# Substitutions in a minibinder against an Escherichia coli acyltransferase

The target was an acyltransferase from Escherichia coli.

Target sequence: MMLSVVWLTVIFRGDNNYVRIHKNSKIKGDIVATKGSKVIIGRRTTIGAGFEVVTDKCNVTIGHDCMIARDVILRASDGHPIFDIHSKKRINWAKDIIISSYVWVGRNVSIMKGVSVGSGSVIGYGSIVTKDVPSMCAAAGNPAKIIKRKIEMALNG

Starting binder sequence: MDDIEIRVNNDGSGSLTVSDYTLKFNLNDGIDDSELKKFLKSLKELSKSGDKLPIKIKSSKKLKQ

The predicted pose of the binder on its target:
């Protein structure tokens, strides 16, 4: 029997969490959902090994027909609190991550809290994405910068 | 492969649904790995497609945000 490798570990911290992986998708990785979080992965999306999603009272959405390479991290939460020295208020709350449809994410990419990646965009290998990437753009680097606009991705080419 | 849905409710009760088949669990009671493995094995045998569904569900209080 030939086995296709789908390996999913879901770690819940607290209640009121939801994870959905829509049909015809293949995912290998870990999803950490902490109290009040939703993680939704659209149909026909493939995600390579070593994938990690970390949430905390926030949502992570990946659209349909995405190609996410190995060792990609979606970090919607920083974990430890950081406080403004003057106001004494926490400044690093968790924030949603939204990856739209038809997005290609290269290997070893980290996408940080609050980032939206628009449809049809490509994120280059090894990038640290800290700001939104518009639709049909290529971005790369640490921090990632837009390097090409108005691109068209060939999903089967 | 059909949809995979995992829900944890406010009271710690939860469900894993694959296609139209559901396994219920409760995080407060811990996760019975043997029951989960039996559920997934049954789905694999019904599919006859050779698809694997190695799914693990854990509850952790050791990792703090």
């Amino acid at each position: 029997m030939m086995l296709s490798v789908v390996w999913l570990t879901v770690i819940f911290r607290g209640d009121n969490n939801y994870v959905r992986i829509h049909k015809n998708s293949k995912i290998k990785g870990d999803i950490v959902a902490t109290k009040g979080s939703k993680v939704i992965i659209g149909r026909r999306t493939t995600i390579g090994a070593g994938f990690e999603v970390v949430t905390d009272k926030c949502n992570v959405t990946i659209g349909h027909d995405c190609m996410i390479a190995r060792d990609v991290i979606l970090r919607a939460s920083d974990g430890h609190p950081i406080f403004d020295i003057h106001s004494k208020k926490r400044i690093n709350w968790a924030k949603d991550i939204i990856i739209s449809s038809y997005v290609w994410v290269g290997r070893n990419v980290s996408i940080m809290k609050g980032v939206s990646v628009g449809s049809g965009s490509v994120i280059g290998y090894g990038s640290i994405v800290t700001k939104d990437v518009p639709s049909m753009c290529a971005a790369a680097g640490n921090p990632a910068k837009i390097i090409k606009r108005k691109i068209e991705m060939a999903l089967n080419g | 492969m059909d949809d995979i849905e995992i829900r944890v409710n406010n009271d710690g009760s939860g469900s894993l649904t694959v296609s139209d088949y559901t396994l219920k669990f409760n995080l407060n009671d811990g996760i019975d790995d043997s029951e989960l493995k039996k559920f997934l094995k049954s789905l694999k045998e019904l599919s006859k497609s050779g698809d694997k569904l190695p799914i693990k569900i854990k509850s952790s209080k050791k990792l703090k945000q």

All structures and effects described here are predictions from a structural model, plausible but never verified by measurement.

## Round 1: R7L

Relative to the reference (the best design so far, here the starting one), R7L was predicted to bind worse, and it was dropped. Binder Arg7, in the first strand, lay against target Tyr18, and leucine did too. The contacts therefore did not explain the loss, although arginine's long, charged side chain may have suited the aromatic ring better.

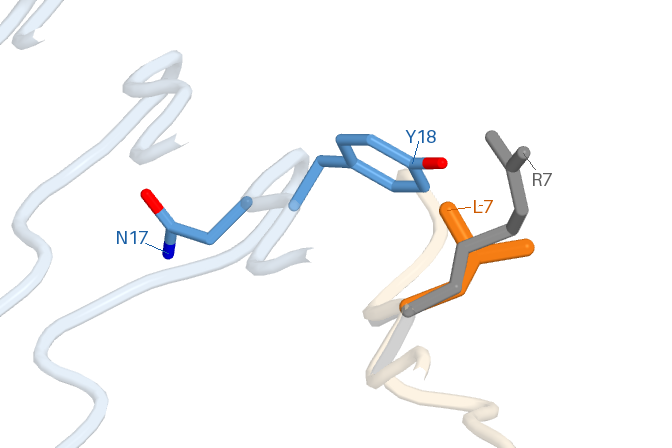
R7L near target Asn17 and Tyr18, with the old side chain gray, the new one orange and target residues blue. Here and below, any dashes link polar atoms that lie close in one sampled model; the text follows the consensus of the predictions, so the two can differ.

## Round 2: L27F and L63K

The L27F and L63K substitutions badly hurt predicted binding and were discarded. Binder Leu27 had reached from a loop to target Phe12, while binder Leu63 had no lasting contact with the target. The variant could not be placed reliably. A larger ring may have crowded Phe12, but a lysine at 63 could also have disturbed the binder itself.

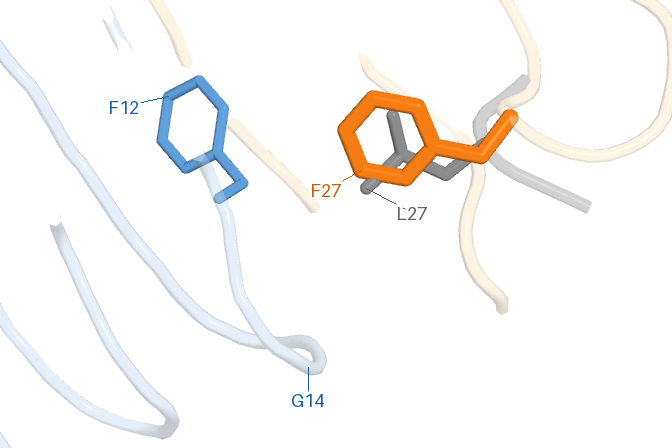
L27F with target Phe12 and Gly14.

## Round 3: P54H

What P54H produced was much tighter predicted binding, and this variant became the reference. Binder Pro54, in the fourth strand, had touched target Val6 and Trp7 and made a backbone hydrogen bond with Leu8. Histidine kept the Trp7 contact and the Leu8 bond and added a backbone bond with Val6. Nearby, binder Lys52 also gained a backbone bond with target Val6, and binder Leu53 settled against that residue.

Proline has no amide hydrogen to donate, so it had probably interrupted the pairing of binder and target strands. The gain may have owed more to restoring that donor than to the histidine ring.

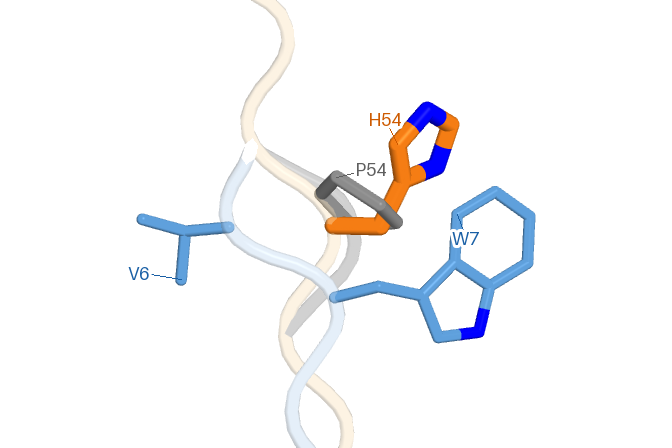
P54H with target Val6 and Trp7.

## Round 4: V8I and S49D

V8I with S49D was predicted to be a wash, and neither was kept. Binder Val8 rested against target Phe12 and Asp15, with backbone bonds to Asn16 and Asn17. Isoleucine preserved all of this and also touched Asn17, suggesting room for a slightly larger branched side chain. In a binder loop, Asp49 lost the faint contact that serine had made with target Leu3.

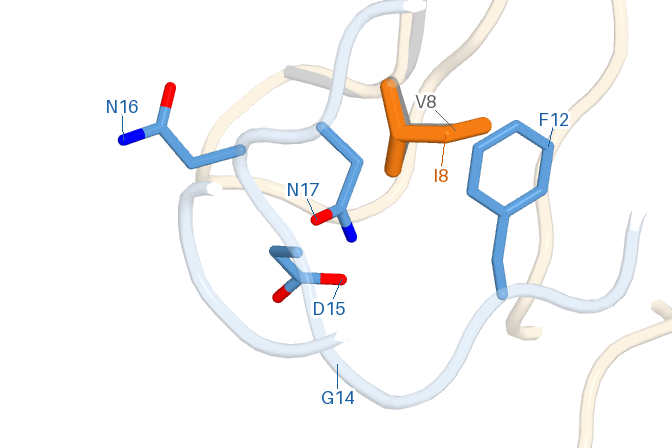
V8I with target Phe12, Asp15, Asn16 and Asn17.

## Round 5: D11P and I57Y

Compared with the reference, D11P with I57Y was expected to bind far worse, and the pair was dropped. Binder Ile57 had been one of several hydrophobic residues around target Phe12, whereas binder Asp11 only grazed target Asp15. No dependable complex emerged. Tyrosine may have been too bulky for that cluster, or proline may have distorted the loop after the first strand.

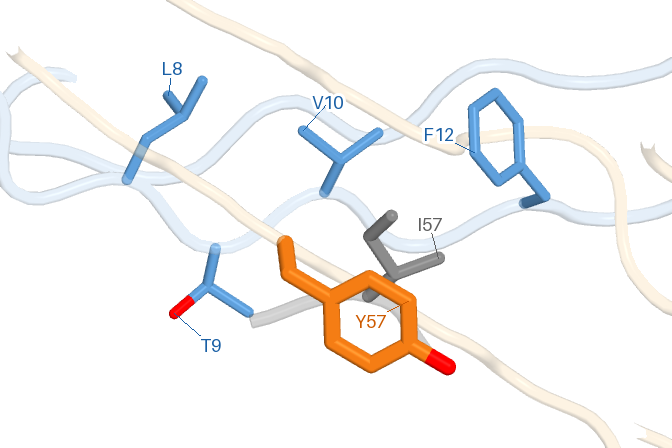
I57Y, laid onto the earlier design's pose, with target Leu8, Thr9, Val10 and Phe12.

## Round 6: I4T and S49P

The I4T and S49P substitutions were predicted to hurt binding severely and were not retained. Binder Ile4 had leaned on target Val6 while its backbone paired with Ile21, and binder Ser49 had just brushed target Leu3. The variant's position on the target was uncertain. Threonine would offer Val6 less hydrophobic surface, and proline would restrict the loop, so either could have been responsible.

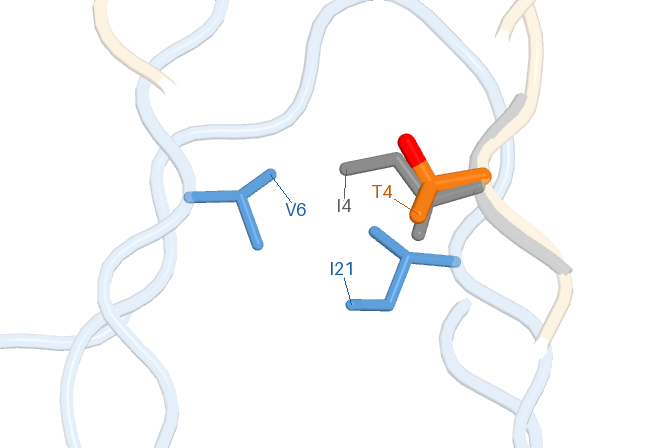
I4T with target Val6 and Ile21.

## Round 7: D3I and K58N

D3I and K58N together produced weaker predicted binding, so the reference stood. Binder Asp3 had formed a salt bridge with target Arg20 and hydrogen bonds with His22 and the Lys23 backbone. Isoleucine, which has no polar side-chain atoms, merely lay against Arg20. Binder Asn58 kept the backbone bonds to target Val10 and Phe12 but lost lysine's contact with Thr9.

Elsewhere, binder Asn9 and Asn10 let go of target Asn16, and binder Ser60 of target Arg13. The lost salt bridge was a plausible cause, though both substitutions removed contacts.

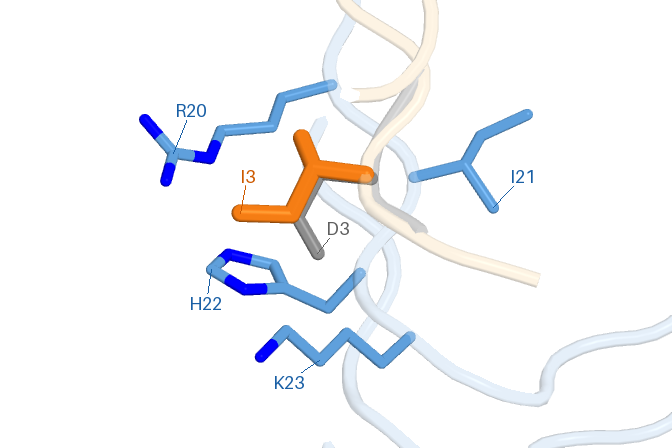
D3I with target Arg20, Ile21, His22 and Lys23.

## Round 8: I4E and G12Y

For I4E with G12Y, the prediction was a large impairment, and both were discarded. The variant found no convincing position on the target. Glutamate put a charge where binder Ile4 had met the nonpolar target Val6. Tyrosine added a large ring at binder Gly12, a second-strand residue in marginal contact with target Asp15. This round could not separate the two effects.

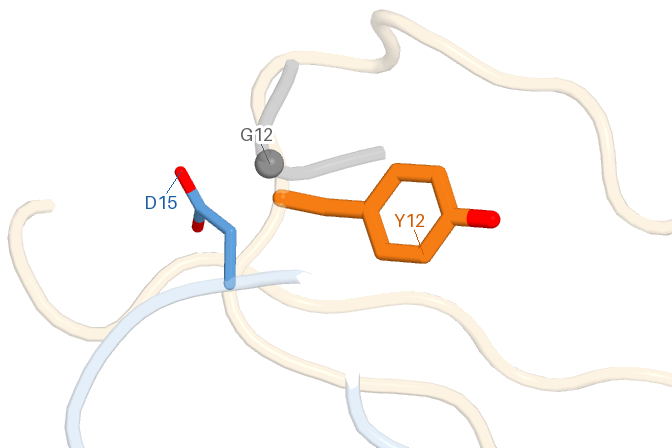
G12Y, laid onto the earlier design's pose, with target Asp15.

## Round 9: K58L

Relative to the reference, K58L was predicted to bind about the same, and it was not adopted. At binder position 58, leucine retained the contact with target Thr9 and the backbone bonds to Val10 and Phe12, and it also reached Ile11. Lysine's charge therefore seemed dispensable, with its aliphatic stem serving about as well as leucine.

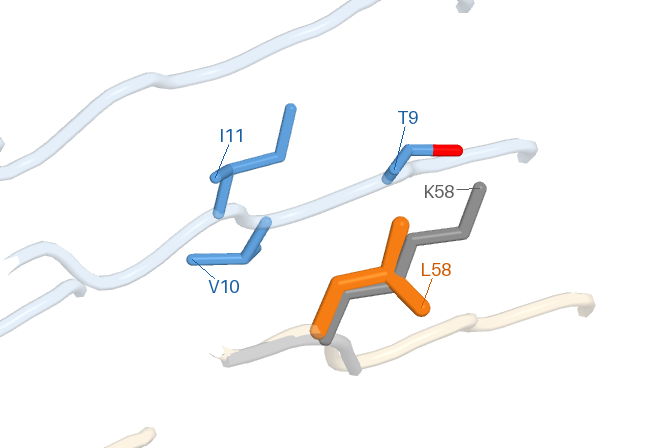
K58L with target Thr9, Val10 and Ile11.

## Round 10: E5P and D11Q

The E5P and D11Q substitutions greatly hurt predicted binding and were dropped. Binder Glu5 had lain against target Tyr18, hydrogen-bonded to it, and formed a salt bridge with Arg20. Binder Asp11 had only skimmed target Asp15. The variant's binding mode was unresolved. Proline would remove both polar interactions and could kink the first strand, making it the likelier cause, although D11Q could not be excluded.

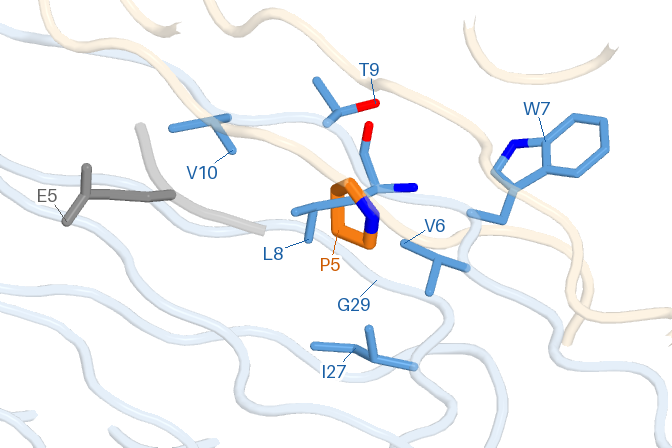
E5P, laid onto the earlier design's pose, with target Val6 through Val10, Ile27 and Gly29.

## Round 11: G12Y

What G12Y produced on its own was far weaker predicted binding, with no reliable placement, and it was set aside. Binder Gly12's slight contact with target Asp15 hardly explained this. Perhaps the site had no room for a ring, or needed a backbone conformation that favors glycine. Since G12Y alone sufficed for a loss as severe as in round 8, that round said little about I4E.

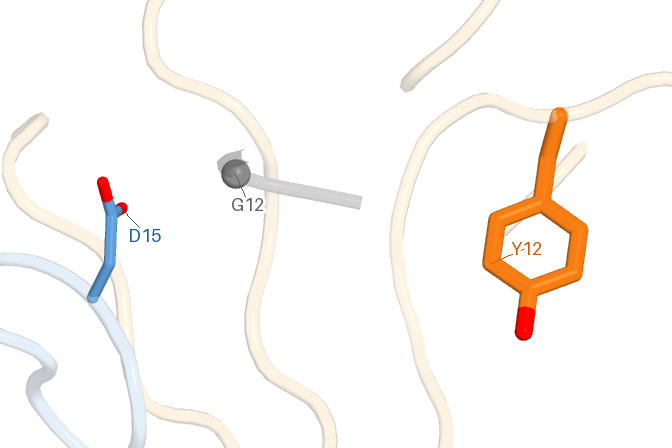
G12Y, laid onto the earlier design's pose, with target Asp15.

## Round 12: S19G and K44E

S19G with K44E was a predicted improvement, and both were carried into the new reference. Binder position 19 lay in a loop and position 44 in the helix, and neither made a persistent target contact before or after. The contacts thus offered no explanation. Glycine may have eased a turn, or glutamate may have improved the charge balance of a lysine-rich helix, but neither was tested alone.

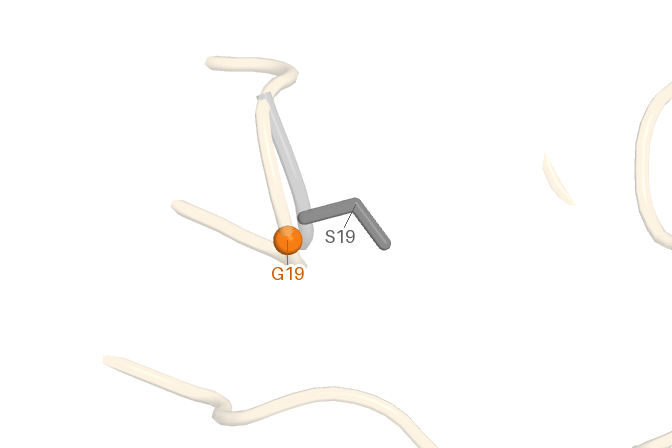
S19G, with no target residue close enough to be drawn.

## Round 13: I6Q

Against the new reference, I6Q was predicted to bind far worse, and it was rejected. Binder Ile6 had nestled against target Val10 and Phe12 while its backbone paired with Val19. With glutamine there, no trustworthy complex was obtained. A polar amide was presumably costly to bury among these hydrophobic side chains, and glutamine also favors a strand less than isoleucine does.

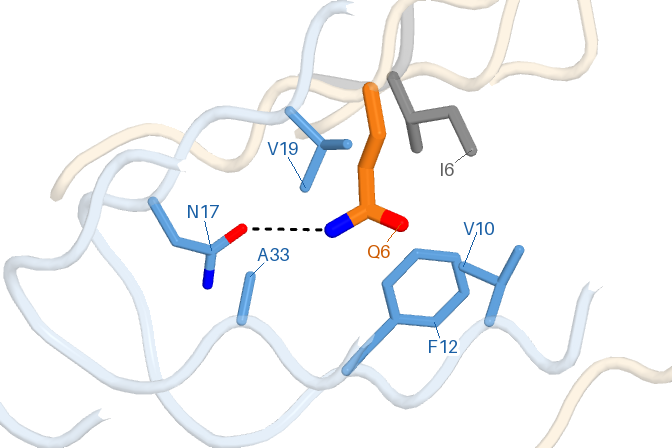
I6Q with target Val10, Phe12, Asn17, Val19 and Ala33.

## Round 14: D29E and K58L

The D29E and K58L substitutions were roughly neutral for predicted binding and were not kept. Binder loop position 29 made no regular target contact with either acidic side chain. In this reference, binder Lys58 already touched target Ile11 as well as Thr9, so leucine simply reproduced its contacts and backbone bonds.

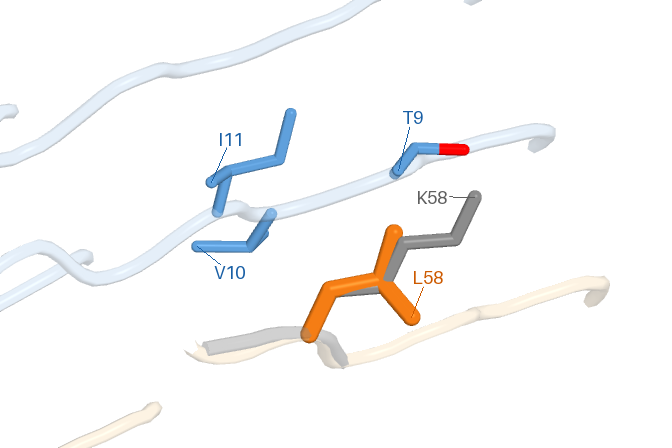
K58L with target Thr9, Val10 and Ile11.

## Round 15: K58L

K58L alone left predicted binding essentially unaltered, and lysine stayed. Either residue at binder position 58 spanned target Thr9 and Ile11 and paired with the Val10 and Phe12 backbone. This made it unlikely that the previous round had concealed a gain and a loss that cancelled.

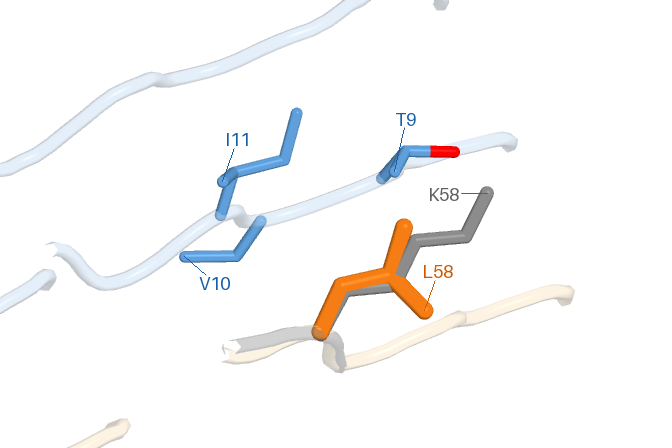
K58L with target Thr9, Val10 and Ile11.

## Round 16: N10D and K56Y

N10D with K56Y came out as a predicted wash, leaving the reference unchanged. Binder Tyr56 kept lysine's backbone bonds to target Leu8 and Val10 and its contact with Thr9. It added a contact with target Trp7, but binder Lys58 lost its contact with target Ile11, which may have offset any gain. Binder position 10 remained at the fringe of target Asp15 and Asn16.

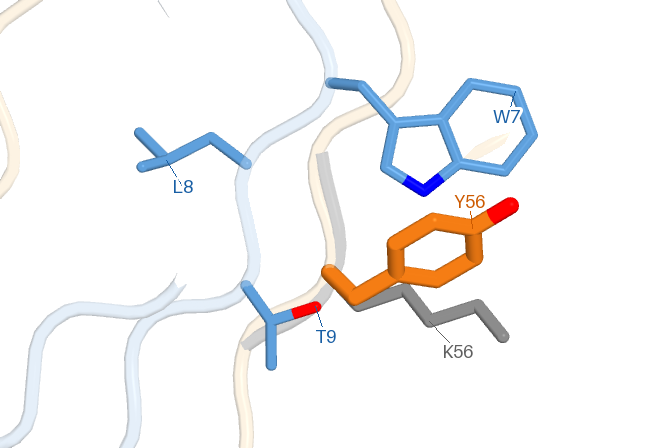
K56Y with target Trp7, Leu8 and Thr9.

## Round 17: R7Y

Relative to the reference, R7Y was expected to bind worse, and it was dropped. Tyrosine at binder position 7 still met target Tyr18, as leucine had in round 1. Both uncharged replacements thus kept the contact yet fared worse. That suggested a role for arginine itself, perhaps a cation–π interaction, which the contacts alone could not establish.

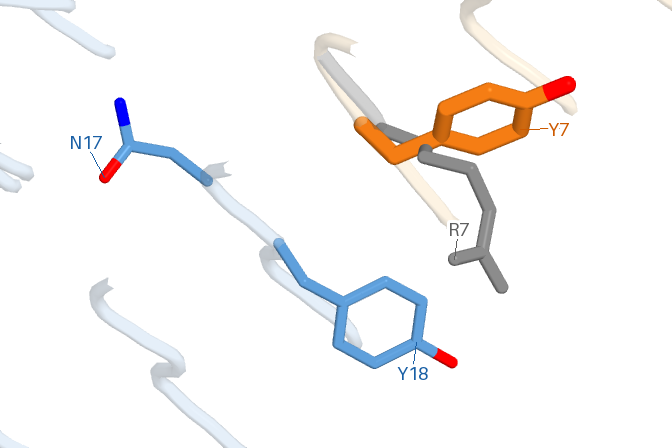
R7Y with target Asn17 and Tyr18.

## Round 18: I55R and S60T

The I55R and S60T substitutions sharply hurt predicted binding and were discarded. Binder Ile55 had only light contact with target Val6 and Leu8, while binder Ser60 made a backbone bond with target Phe12 and touched Arg13. The variant could not be positioned with any certainty. A long, charged arginine facing nonpolar residues seemed the more disruptive change, though threonine's extra methyl could have contributed.

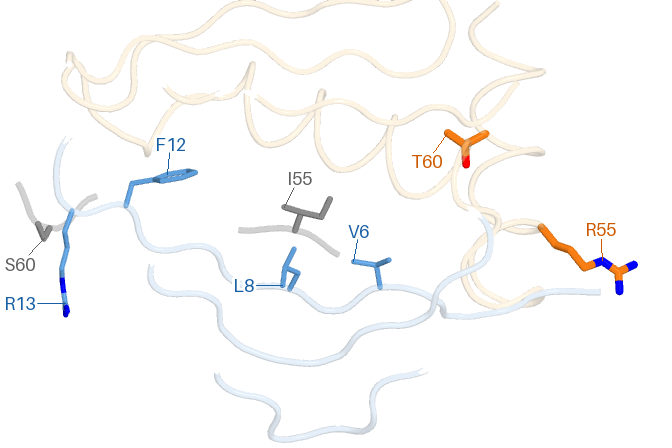
S60T and I55R, laid onto the earlier design's pose, with target Val6, Leu8, Phe12 and Arg13.

## What the target wants from a binder

The best design was the round 12 variant, carrying P54H, S19G and K44E. It was predicted to bind far better than the starting design, through a confidently modelled interface.

Final binder sequence: MDDIEIRVNNDGSGSLTVGDYTLKFNLNDGIDDSELKKFLKSLEELSKSGDKLHIKIKSSKKLKQ

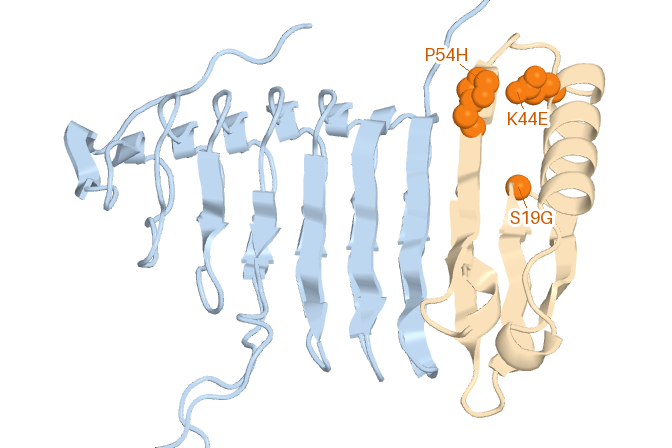
The final complex, with the target pale blue, the binder pale orange and the side chains that differ from the start as orange spheres.

The predictions favored a binder that paired its backbone with two target segments. The binder's first strand ran along target Asn16 to Ile21, while binder residues 52 to 60 followed target Leu3 to Phe12. The largest gain came from replacing proline with histidine at binder position 54, apparently completing that pairing.

Among side chains, the predictions favored aliphatic residues at binder positions 6, 8, 27 and 57 around target Phe12, and at position 4 against target Val6. They also favored acidic residues at binder positions 3 and 5 facing target Arg20, arginine at 7 against target Tyr18, and glycine at 12. Single substitutions supported the preferences at 6, 7 and 12, while the others rested on contacts and paired changes. Binder position 58 accepted lysine or leucine, and 56 appeared to tolerate tyrosine.

The things to avoid, on these predictions, were proline within the pairing strands, polar residues or larger rings in the cluster around target Phe12, and bulk at binder position 12. An added side-chain contact did not by itself improve predicted binding.